Mutations in an antibody Fv modelled against a Thermoplasmata DUF2175 protein

The starting design was an antibody Fv that sat across strands, loops and helices of a DUF2175 domain-containing protein from Thermoplasmata, chiefly through its heavy chain.

Target sequence: MEYKCYICKKAFRSGEKFTFTKEGSVHLDCFVSDKRLKIEENKIEKLRTLSLILDYELTYLVELLNIKPEDDESKEITRQKIKELEKASGETTKMIYEL

Starting design: VH: EVQLVESGGGLVQPGGSLRLSCAASGFTSLYSLEHWVRQAPGKGLEWVSAISIGNGGTYYADSVKGRFTISRDNSKNTLYLQMNSLRAEDTAVYYCARTLVMVTRKTDDSHVWGQGTLVTVSS VL: DIQMTQSPSSLSASVGDRVTITCQASQDIDGALNWYQQKPGKAPKLLIYDADNLFTGVPSRFSGSGSGTDFTFTISSLQPEDIATYYCQQYDSDSHTFGQGTKVEIK

Here is the predicted structure of the unmutated complex.
């Protein structure tokens, strides 16, 4: 469900960080916590590292989505960066999902 | 600036089919939902359907499940509503709308409506 | 689908009056509720999102409150340009159902 986290079943509020897996939309914290319960102990450090990377990527993405540039060139710069972060966070999400 | 323009409305007989289009211009985020909302003449707003851009999930009001199909062509930045088995009660102005969820403050770009297209179902 | 019961269906008030509209959800929707304004022949405009947050550019005389099942929309001092129909909408479930609407007129 697009507006609900598939783990906690709560709607996403404005500014909350979430990502997408093949199971749907999920809060960052719910995704990481659920994965932590299911993985082998030798993968815990990798999960911690990827979770920090994803947290930074999504935090930056939230900030960029709130920027309102005043001219067309600045709008395009911001849009380009948003697309890069959407791709990067999607890749980081997939790496976590496949642990 | 995000703008949405609906098209494809018209007169159709009961039991017929029609496909609506909603052409979007401007930026599109994976964190957006796109919606169809309709309004029968002199009546209130009724949400019809939504599609998640990020994962392609689709959602329908009970009144249209099994008859209507929402879809999106990402290369054309265009939303569609395929309406089958049309009934007189489907007569309405159909609006498309887009909402952006992962923002801390909603602005004109985070909540956008089209101007609507009229569908009349009449024998 | 979650039912949204909006009240009253219409009202008439004088310029400067405080106007209150209520919306009740058939189940707990937390704070997942929007308020829209629609003028004849126009698309709806978002006024309040997430129950109590003002959309950008909306005058401060508009406000919203509530959580769970009971929500309130208020115009603190009605102006002539506020003649419109007002809708609540929930987005907590798969559907995004609207209330029936409240038509606001000036006496």
């Amino acid at each position: 469900m697009e507006y609900k986290c598939y783990i906690c079943k709560k709607a996403f509020r404005s500014g909350e960080k979430f990502t997408f897996t093949k199971e749907g939309s999920v809060h960052l914290d719910c995704f990481v916590s659920d994965k932590r319960l299911k993985i082998e102990e030798n993968k815990i450090e990798k999960l911690r590292t990827l979770s920090l990377i994803l947290d930074y990527e999504l935090t930056y993405l939230v900030e960029l989505l709130n920027i309102k540039p005043e001219d067309d060139e600045s709008k395009e710069i911001t849009r380009q960066k948003i697309k890069e972060l959407e791709k990067a966070s999607g890749e980081t999400t997939k790496m976590i999902y496949e642990l | 600036e995000v703008q949405l323009v609906e098209s494809g409305g018209g007169l159709v007989q009961p039991g017929g089919s029609l496909r609506l289009s909603c052409a979007a211009s401007g930026f599109t985020s994976l964190y957006s939902l796109e919606h169809w909302v309709r309004q029968a003449p002199g009546k209130g707003l009724e949400w019809v359907s939504a599609i998640s851009i990020g994962n392609g999930g689709t959602y329908y009001a009970d009144s249209v499940k099994g008859r209507f199909t929402i879809s999106r062509d990402n290369s054309k930045n265009t939303l569609y509503l395929q309406m089958n088995s049309l009934r007189a009660e489907d007569t309405a102005v159909y609006y498309c709308a887009r909402t952006l969820v992962m923002v801390t403050r909603k602005t004109d770009d985070s909540h956008v409506w089209g101007q609507g297209t009229l569908v009349t179902v009449s024998s | 689908d979650i039912q949204m019961t909006q009240s009253p269906s219409s009202l008439s008030a004088s310029v400067g009056d405080r106007v209150t509209i209520t919306c009740q959800a058939s189940q707990d929707i937390d704070g997942a509720l929007n308020w829209y304004q629609q003028k004849p022949g126009k698309a709806p405009k978002l006024l309040i999102y997430d129950a109590d947050n003002l959309f950008t550019g909306v005058p401060s005389r508009f406000s919203g409150s509530g959580s769970g099942t009971d929500f309130t929309f208020t115009i603190s001092s009605l102006q002539p340009e506020d003649i419109a129909t007002y809708y609540c909408q929930q987005y907590d479930s798969d559907s995004h159902t609207f209330g029936q609407g409240t038509k606001v007129e000036i006496k």

All structures and outcomes here were computed, and none was tested in the laboratory. Binder residues carry H: (heavy) or L: (light) and are numbered sequentially along each chain; unprefixed residues are the target's.

CDR-H1 lay against the helix bearing R79, I82, K83 and E86, and reached the strand residues F18 and F20. CDR-H3 covered F18 and the helical surface from L61 to N66. H:L33, H:Y59 and L:H96 met the target's N-terminus, while L:D30 and L:D50 engaged the loop residues R13 and S14.

1. H:T104D came out ahead of the starting design in the prediction and was carried forward. Like threonine, the aspartate in CDR-H3 hydrogen-bonded to N66 through both backbone and side chain, while H:M102 lost contact with L65. A carboxylate may be a better acceptor for the asparagine amide, but the contacts alone did not explain the gain.

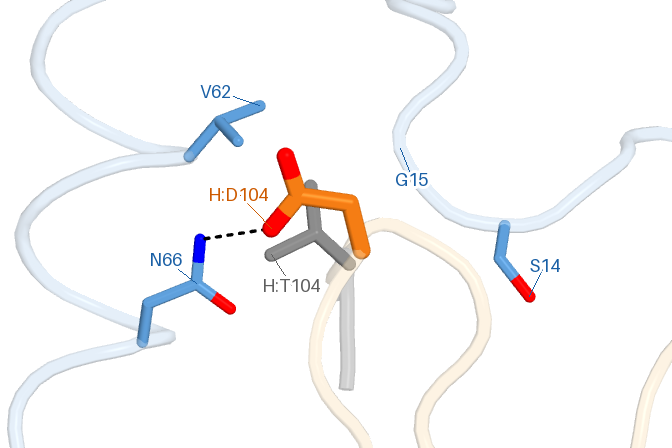
H:T104D near V62 and N66, with the old side chain gray, the new one orange and target residues blue. These views use one predicted model apiece and draw its polar contacts as dashes; the description keeps to bonds found in a majority of the models.

2. H:L33P fell behind the running best in the prediction. The CDR-H1 leucine had rested against Y3, and proline touched both Y3 and E2. Since no contact was lost, the cost may have come from proline's restricted backbone or from a poorer fit to the tyrosine ring.

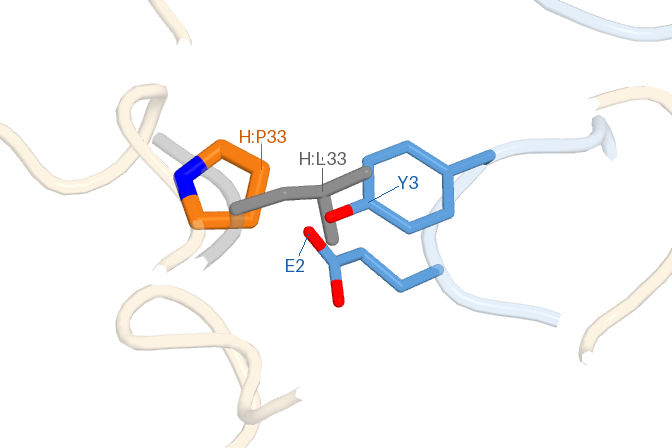
H:L33P beside E2 and Y3.

3. With L:D94Y, the candidate came out behind. The CDR-L3 aspartate had lain against E2 despite their like charges. Tyrosine removed that pairing but only grazed K4, while L:D30 added packing against R13. A short side chain that stayed close to the N-terminus apparently mattered more than relief of the repulsion.

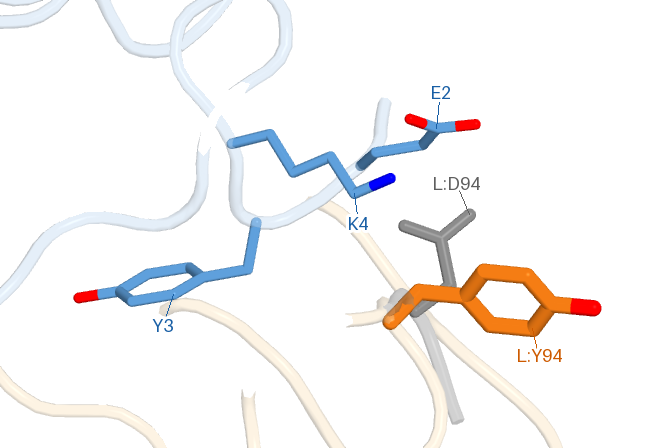
L:D94Y with E2, Y3 and K4.

4. The prediction put L:S95P ahead, and it joined H:T104D in the running best. Neither serine nor proline at this CDR-L3 position made a persistent contact with the target, although the framework residue L:Y49 now packed against S14. Proline is common here in kappa light chains and may have helped indirectly by setting the loop's shape.

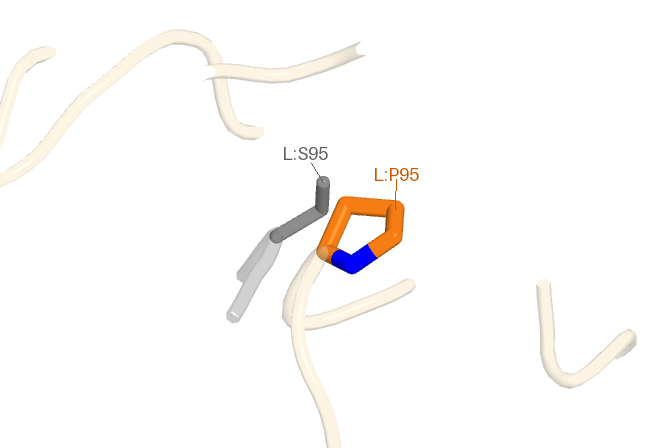
L:S95P, with no target residue near enough to be drawn.

5. L:D94R came out far behind. In the running best, the aspartate lay against E2 and hydrogen-bonded to the Y3 backbone. Arginine bonded to the backbone of E2 but formed no salt bridge with it. H:Y59 lost E2 and Y3, and L:Y49 lost S14. As with tyrosine, a larger residue seemed to fit poorly, even with a complementary charge.

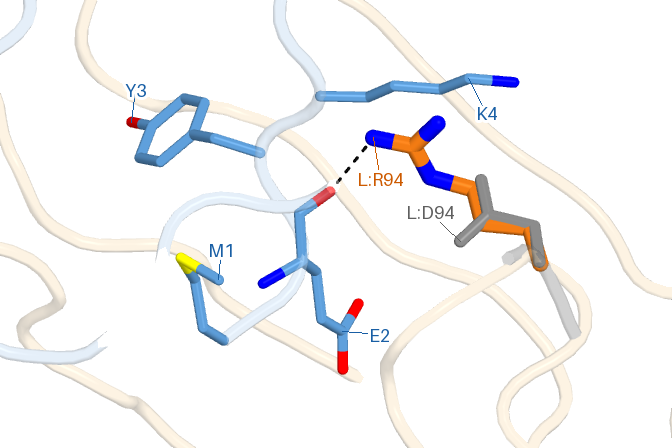
L:D94R beside the target's M1 to K4.

6. L:S93E left the candidate behind the running best. The CDR-L3 serine had hydrogen-bonded to K4, whereas glutamate scarcely reached that lysine. Y3 gained bonds to the CDR-H1 backbone, but H:Y59 lost its hold on E2 and Y3. The longer acid may have been badly placed for K4 and uncomfortably near E2.

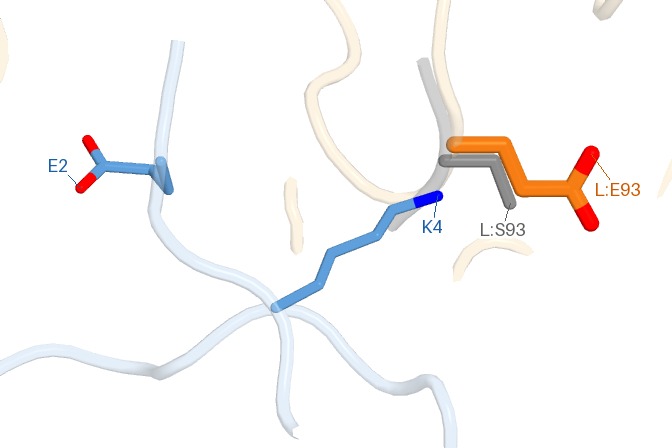
L:S93E with E2 and K4.

7. H:D104L dropped far behind in the prediction. Leucine packed on V62 and made a backbone hydrogen bond to N66, but could not replace the aspartate's side-chain bond. The bond from H:N55 to S25 also disappeared. Threonine and aspartate had both offered N66 a side-chain oxygen, suggesting that this site needed a polar partner more than added hydrophobic surface.

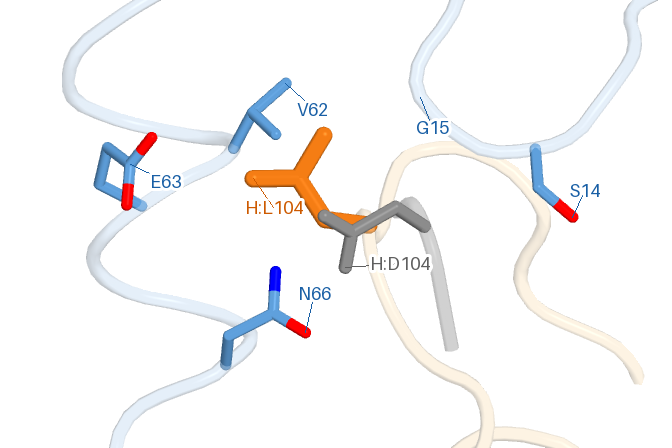
H:D104L near V62, E63 and N66.

8. The H:S29K candidate also came out far behind. The CDR-H1 serine had hydrogen-bonded to E86. Lysine formed no salt bridge with that glutamate and lay against L65 instead, while H:L30 gained contact with F20. The side chain was probably too long to use the spot where the small hydroxyl had met E86.

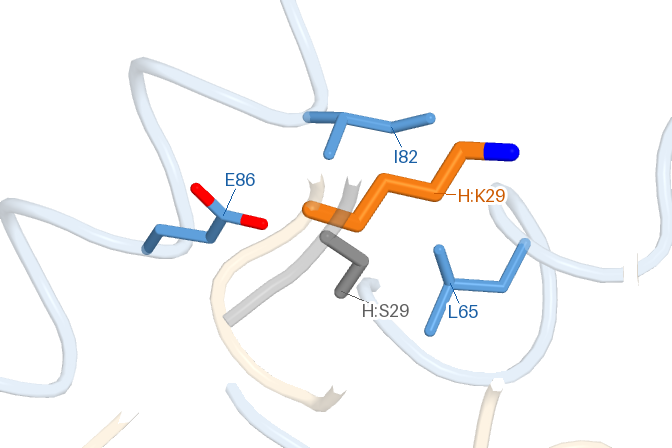
H:S29K with L65, I82 and E86.

9. H:Y31L finished far behind the running best. Leucine preserved the CDR-H1 tyrosine's packing against F18, F20 and L61, but lacked its hydrogen bond to the F18 backbone. H:M102 also lost L61. Hydrophobic contact alone thus appeared insufficient; the ring may have filled the site better while positioning its hydroxyl at the strand.

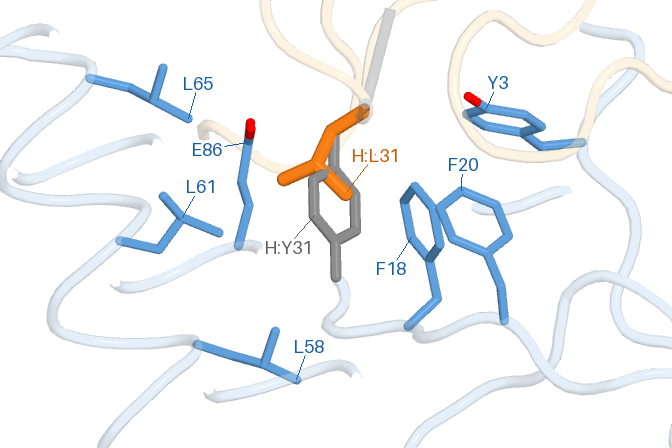
H:Y31L among F18, F20, L58 and L61.

10. For H:Y59R, the prediction placed the candidate far behind. The CDR-H2 tyrosine had packed along M1, E2 and Y3, whereas arginine made only a hydrogen bond to the E2 backbone. The bonds from H:N55 to S25 and from H:D104 to N66 were lost too. The broad ring may have supported the N-terminus in a way that a flexible cation could not.

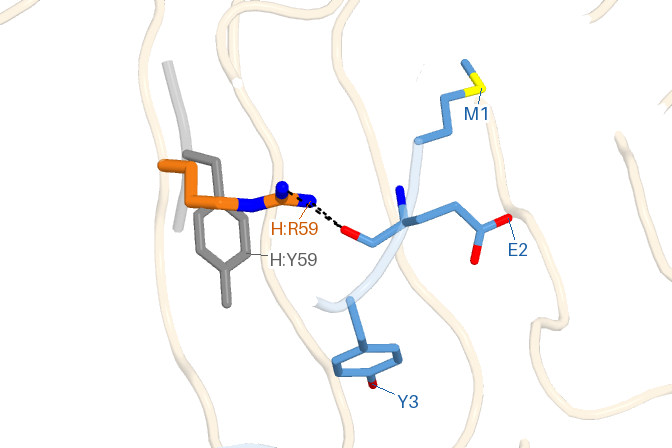
H:Y59R beside M1, E2 and Y3.

11. H:N55L came out behind. At this CDR-H2 position, a hydrogen bond to S25 was exchanged for packing against F20, G24 and S25, and L:D94 lost contact with E2. The added nonpolar contact apparently did not compensate for the missing bond to the serine.

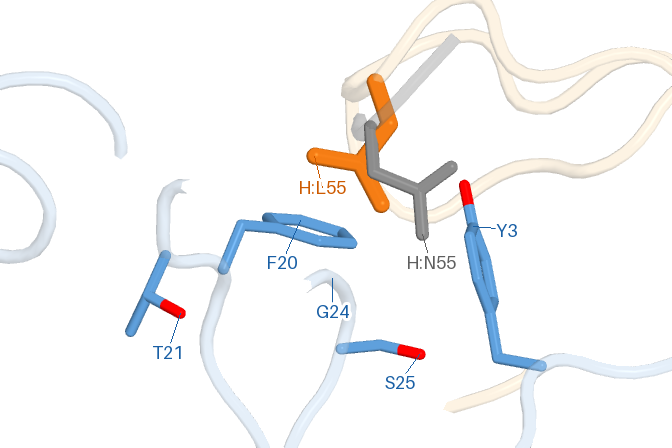
H:N55L near F20, G24 and S25.

12. H:F27R put the candidate far behind. The CDR-H1 phenylalanine had lain across R79, I82 and K83. Arginine left that helix, packing on L65 and hydrogen-bonding to the backbones of L65 and I67. The ring probably suited I82 and the aliphatic stems of the basic residues, whose charges would tend to repel an arginine.

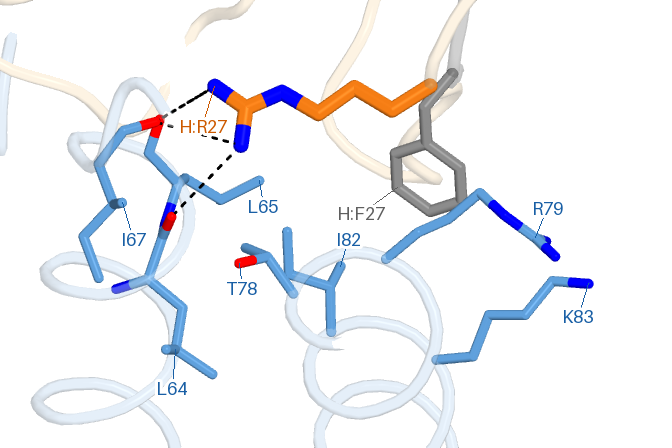
H:F27R with L65, I67, R79, I82 and K83.

13. With H:Y59H, the design came out behind, though by less than with arginine. Histidine kept none of the tyrosine's steady contacts with M1, E2 and Y3, and L:D94 again lost E2. A smaller, more polar ring seemed unable to span the N-terminal segment.

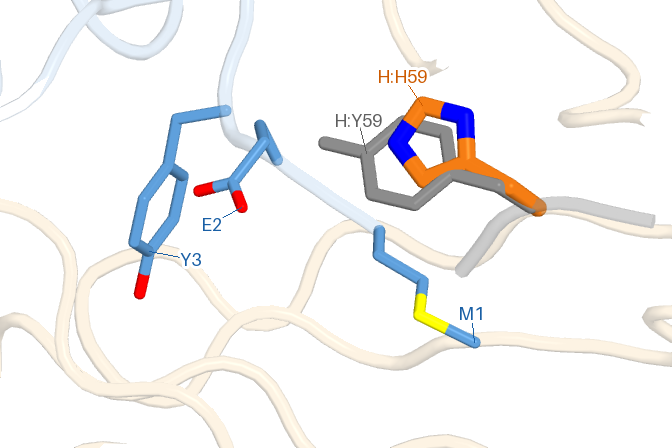
H:Y59H beside M1, E2 and Y3.

14. H:V103S came out about level with the running best and was not retained. The CDR-H3 valine had packed on L65 and N66 and formed a backbone-to-backbone hydrogen bond with G15. Serine instead hydrogen-bonded to N66, while H:M102 regained L65 and H:F27 lost K83. The gains and losses may have roughly cancelled.

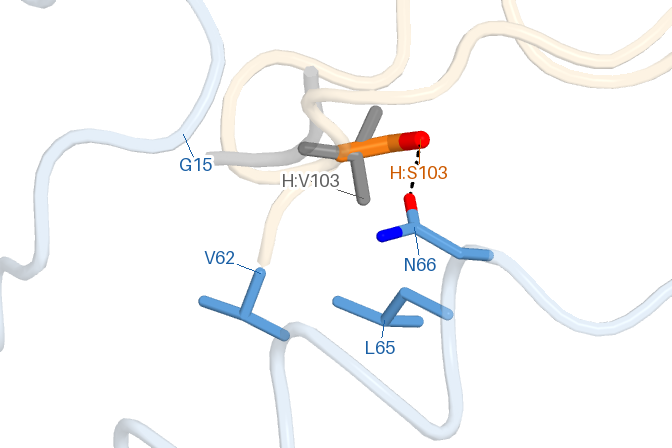
H:V103S with G15, L65 and N66.

15. L:D30T made no appreciable difference in the prediction, so the aspartate stayed. In CDR-L1, its salt bridge with R13 became a hydrogen bond from threonine to the same residue. A neutral polar partner therefore seemed adequate for this loop arginine.

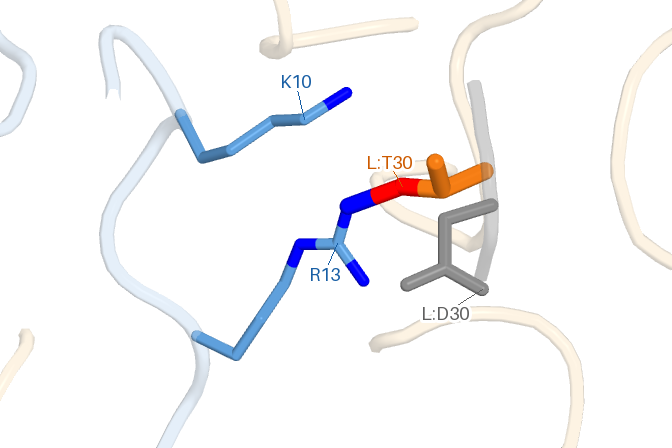
L:D30T near K10 and R13.

16. H:L33I came out far behind, despite its chemical similarity to leucine. Isoleucine touched E2 as well as Y3, as proline had. Y3 gained bonds to the backbone of H:I53 and H:G54, but H:Y59 lost E2 and Y3, and L:D94 lost E2. Branching nearer the backbone may have displaced the N-terminus; both replacements suggested a need for leucine's particular shape.

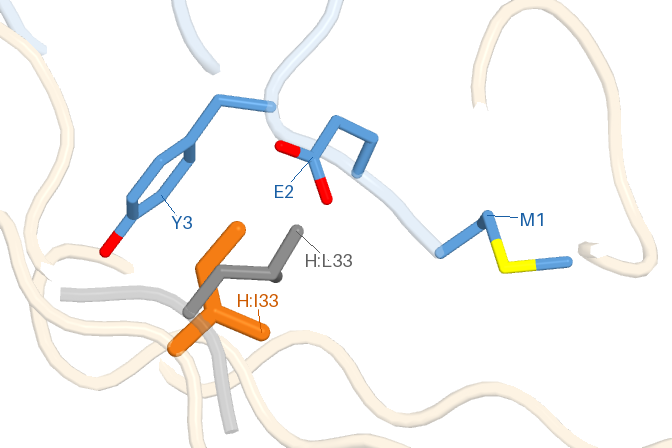
H:L33I beside M1, E2 and Y3.

17. The prediction placed L:Y49V far behind. The framework tyrosine had packed against S14, which the shorter valine only brushed. The N-terminal contacts also rearranged, with Y3 bonding to H:S32 and H:S52 and leaving H:Y59. The ring may have helped set the overall docking position, since the effects extended well beyond S14.

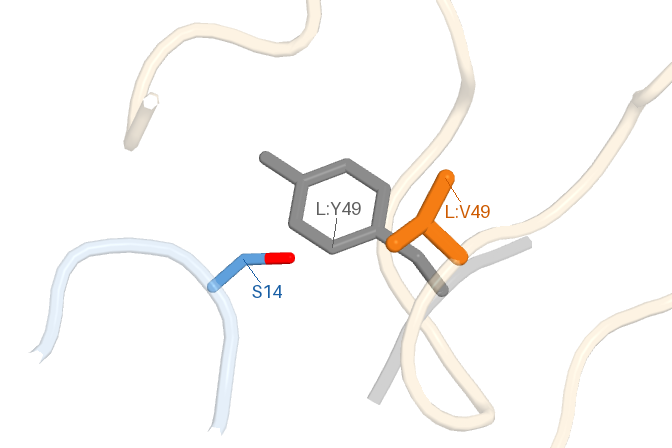
L:Y49V with S14.

18. H:Y31S likewise came out far behind. Serine lost both the bond to the F18 backbone and the packing against F18, F20 and L61, making only glancing contact with Y3, F18, L65 and E86. New hydrogen bonds elsewhere, to Y3 and G15, did not offset this. Together with the leucine variant, this suggested that the site needed tyrosine's combination of bulk and a far-reaching hydroxyl.

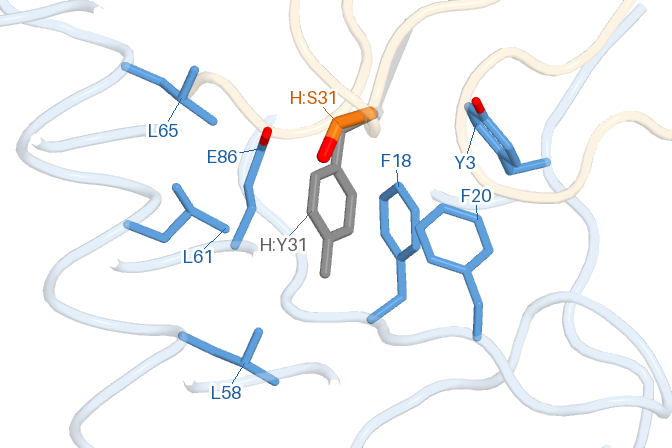
H:Y31S with F18, F20, L61, L65 and E86.

The best design overall was H:T104D+L:S95P. It came out far ahead of the starting design in the prediction, and its interface was modelled with confidence.

Final design: VH: EVQLVESGGGLVQPGGSLRLSCAASGFTSLYSLEHWVRQAPGKGLEWVSAISIGNGGTYYADSVKGRFTISRDNSKNTLYLQMNSLRAEDTAVYYCARTLVMVDRKTDDSHVWGQGTLVTVSS VL: DIQMTQSPSSLSASVGDRVTITCQASQDIDGALNWYQQKPGKAPKLLIYDADNLFTGVPSRFSGSGSGTDFTFTISSLQPEDIATYYCQQYDSDPHTFGQGTKVEIK

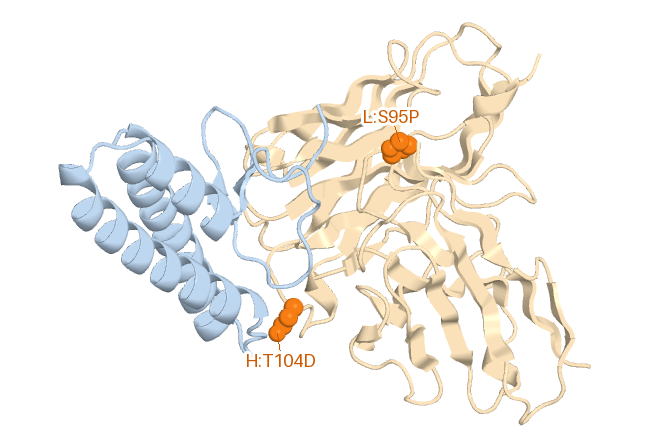
The final complex, with the target pale blue, the binder pale orange and the side chains at H:T104D and L:S95P as orange spheres.

For this target, the predictions favored aromatic side chains at the main packing sites: H:Y31 against F18, F20 and L61, H:F27 across R79, I82 and K83, H:Y59 along the N-terminus, and L:Y49 at S14. Leucine was preferred at H:33, against Y3. H:L100, H:V101 and H:M102 also covered the hydrophobic surface around F18, L61, V62 and L65, but were not varied.

Around these sites, the predictions favored short polar residues: H:S29 for E86, H:N55 for S25, H:D104 for N66, L:S93 for K4 and L:D94 for the Y3 backbone. Proline was favored at L:95, away from direct contact, while H:103 tolerated serine and L:30 tolerated threonine. The changes to avoid, on this computed evidence, were shrinking or replacing the aromatic rings, reshaping H:L33, trading side-chain hydrogen bonds for leucine packing, and introducing long charged residues merely because an opposite charge lay nearby.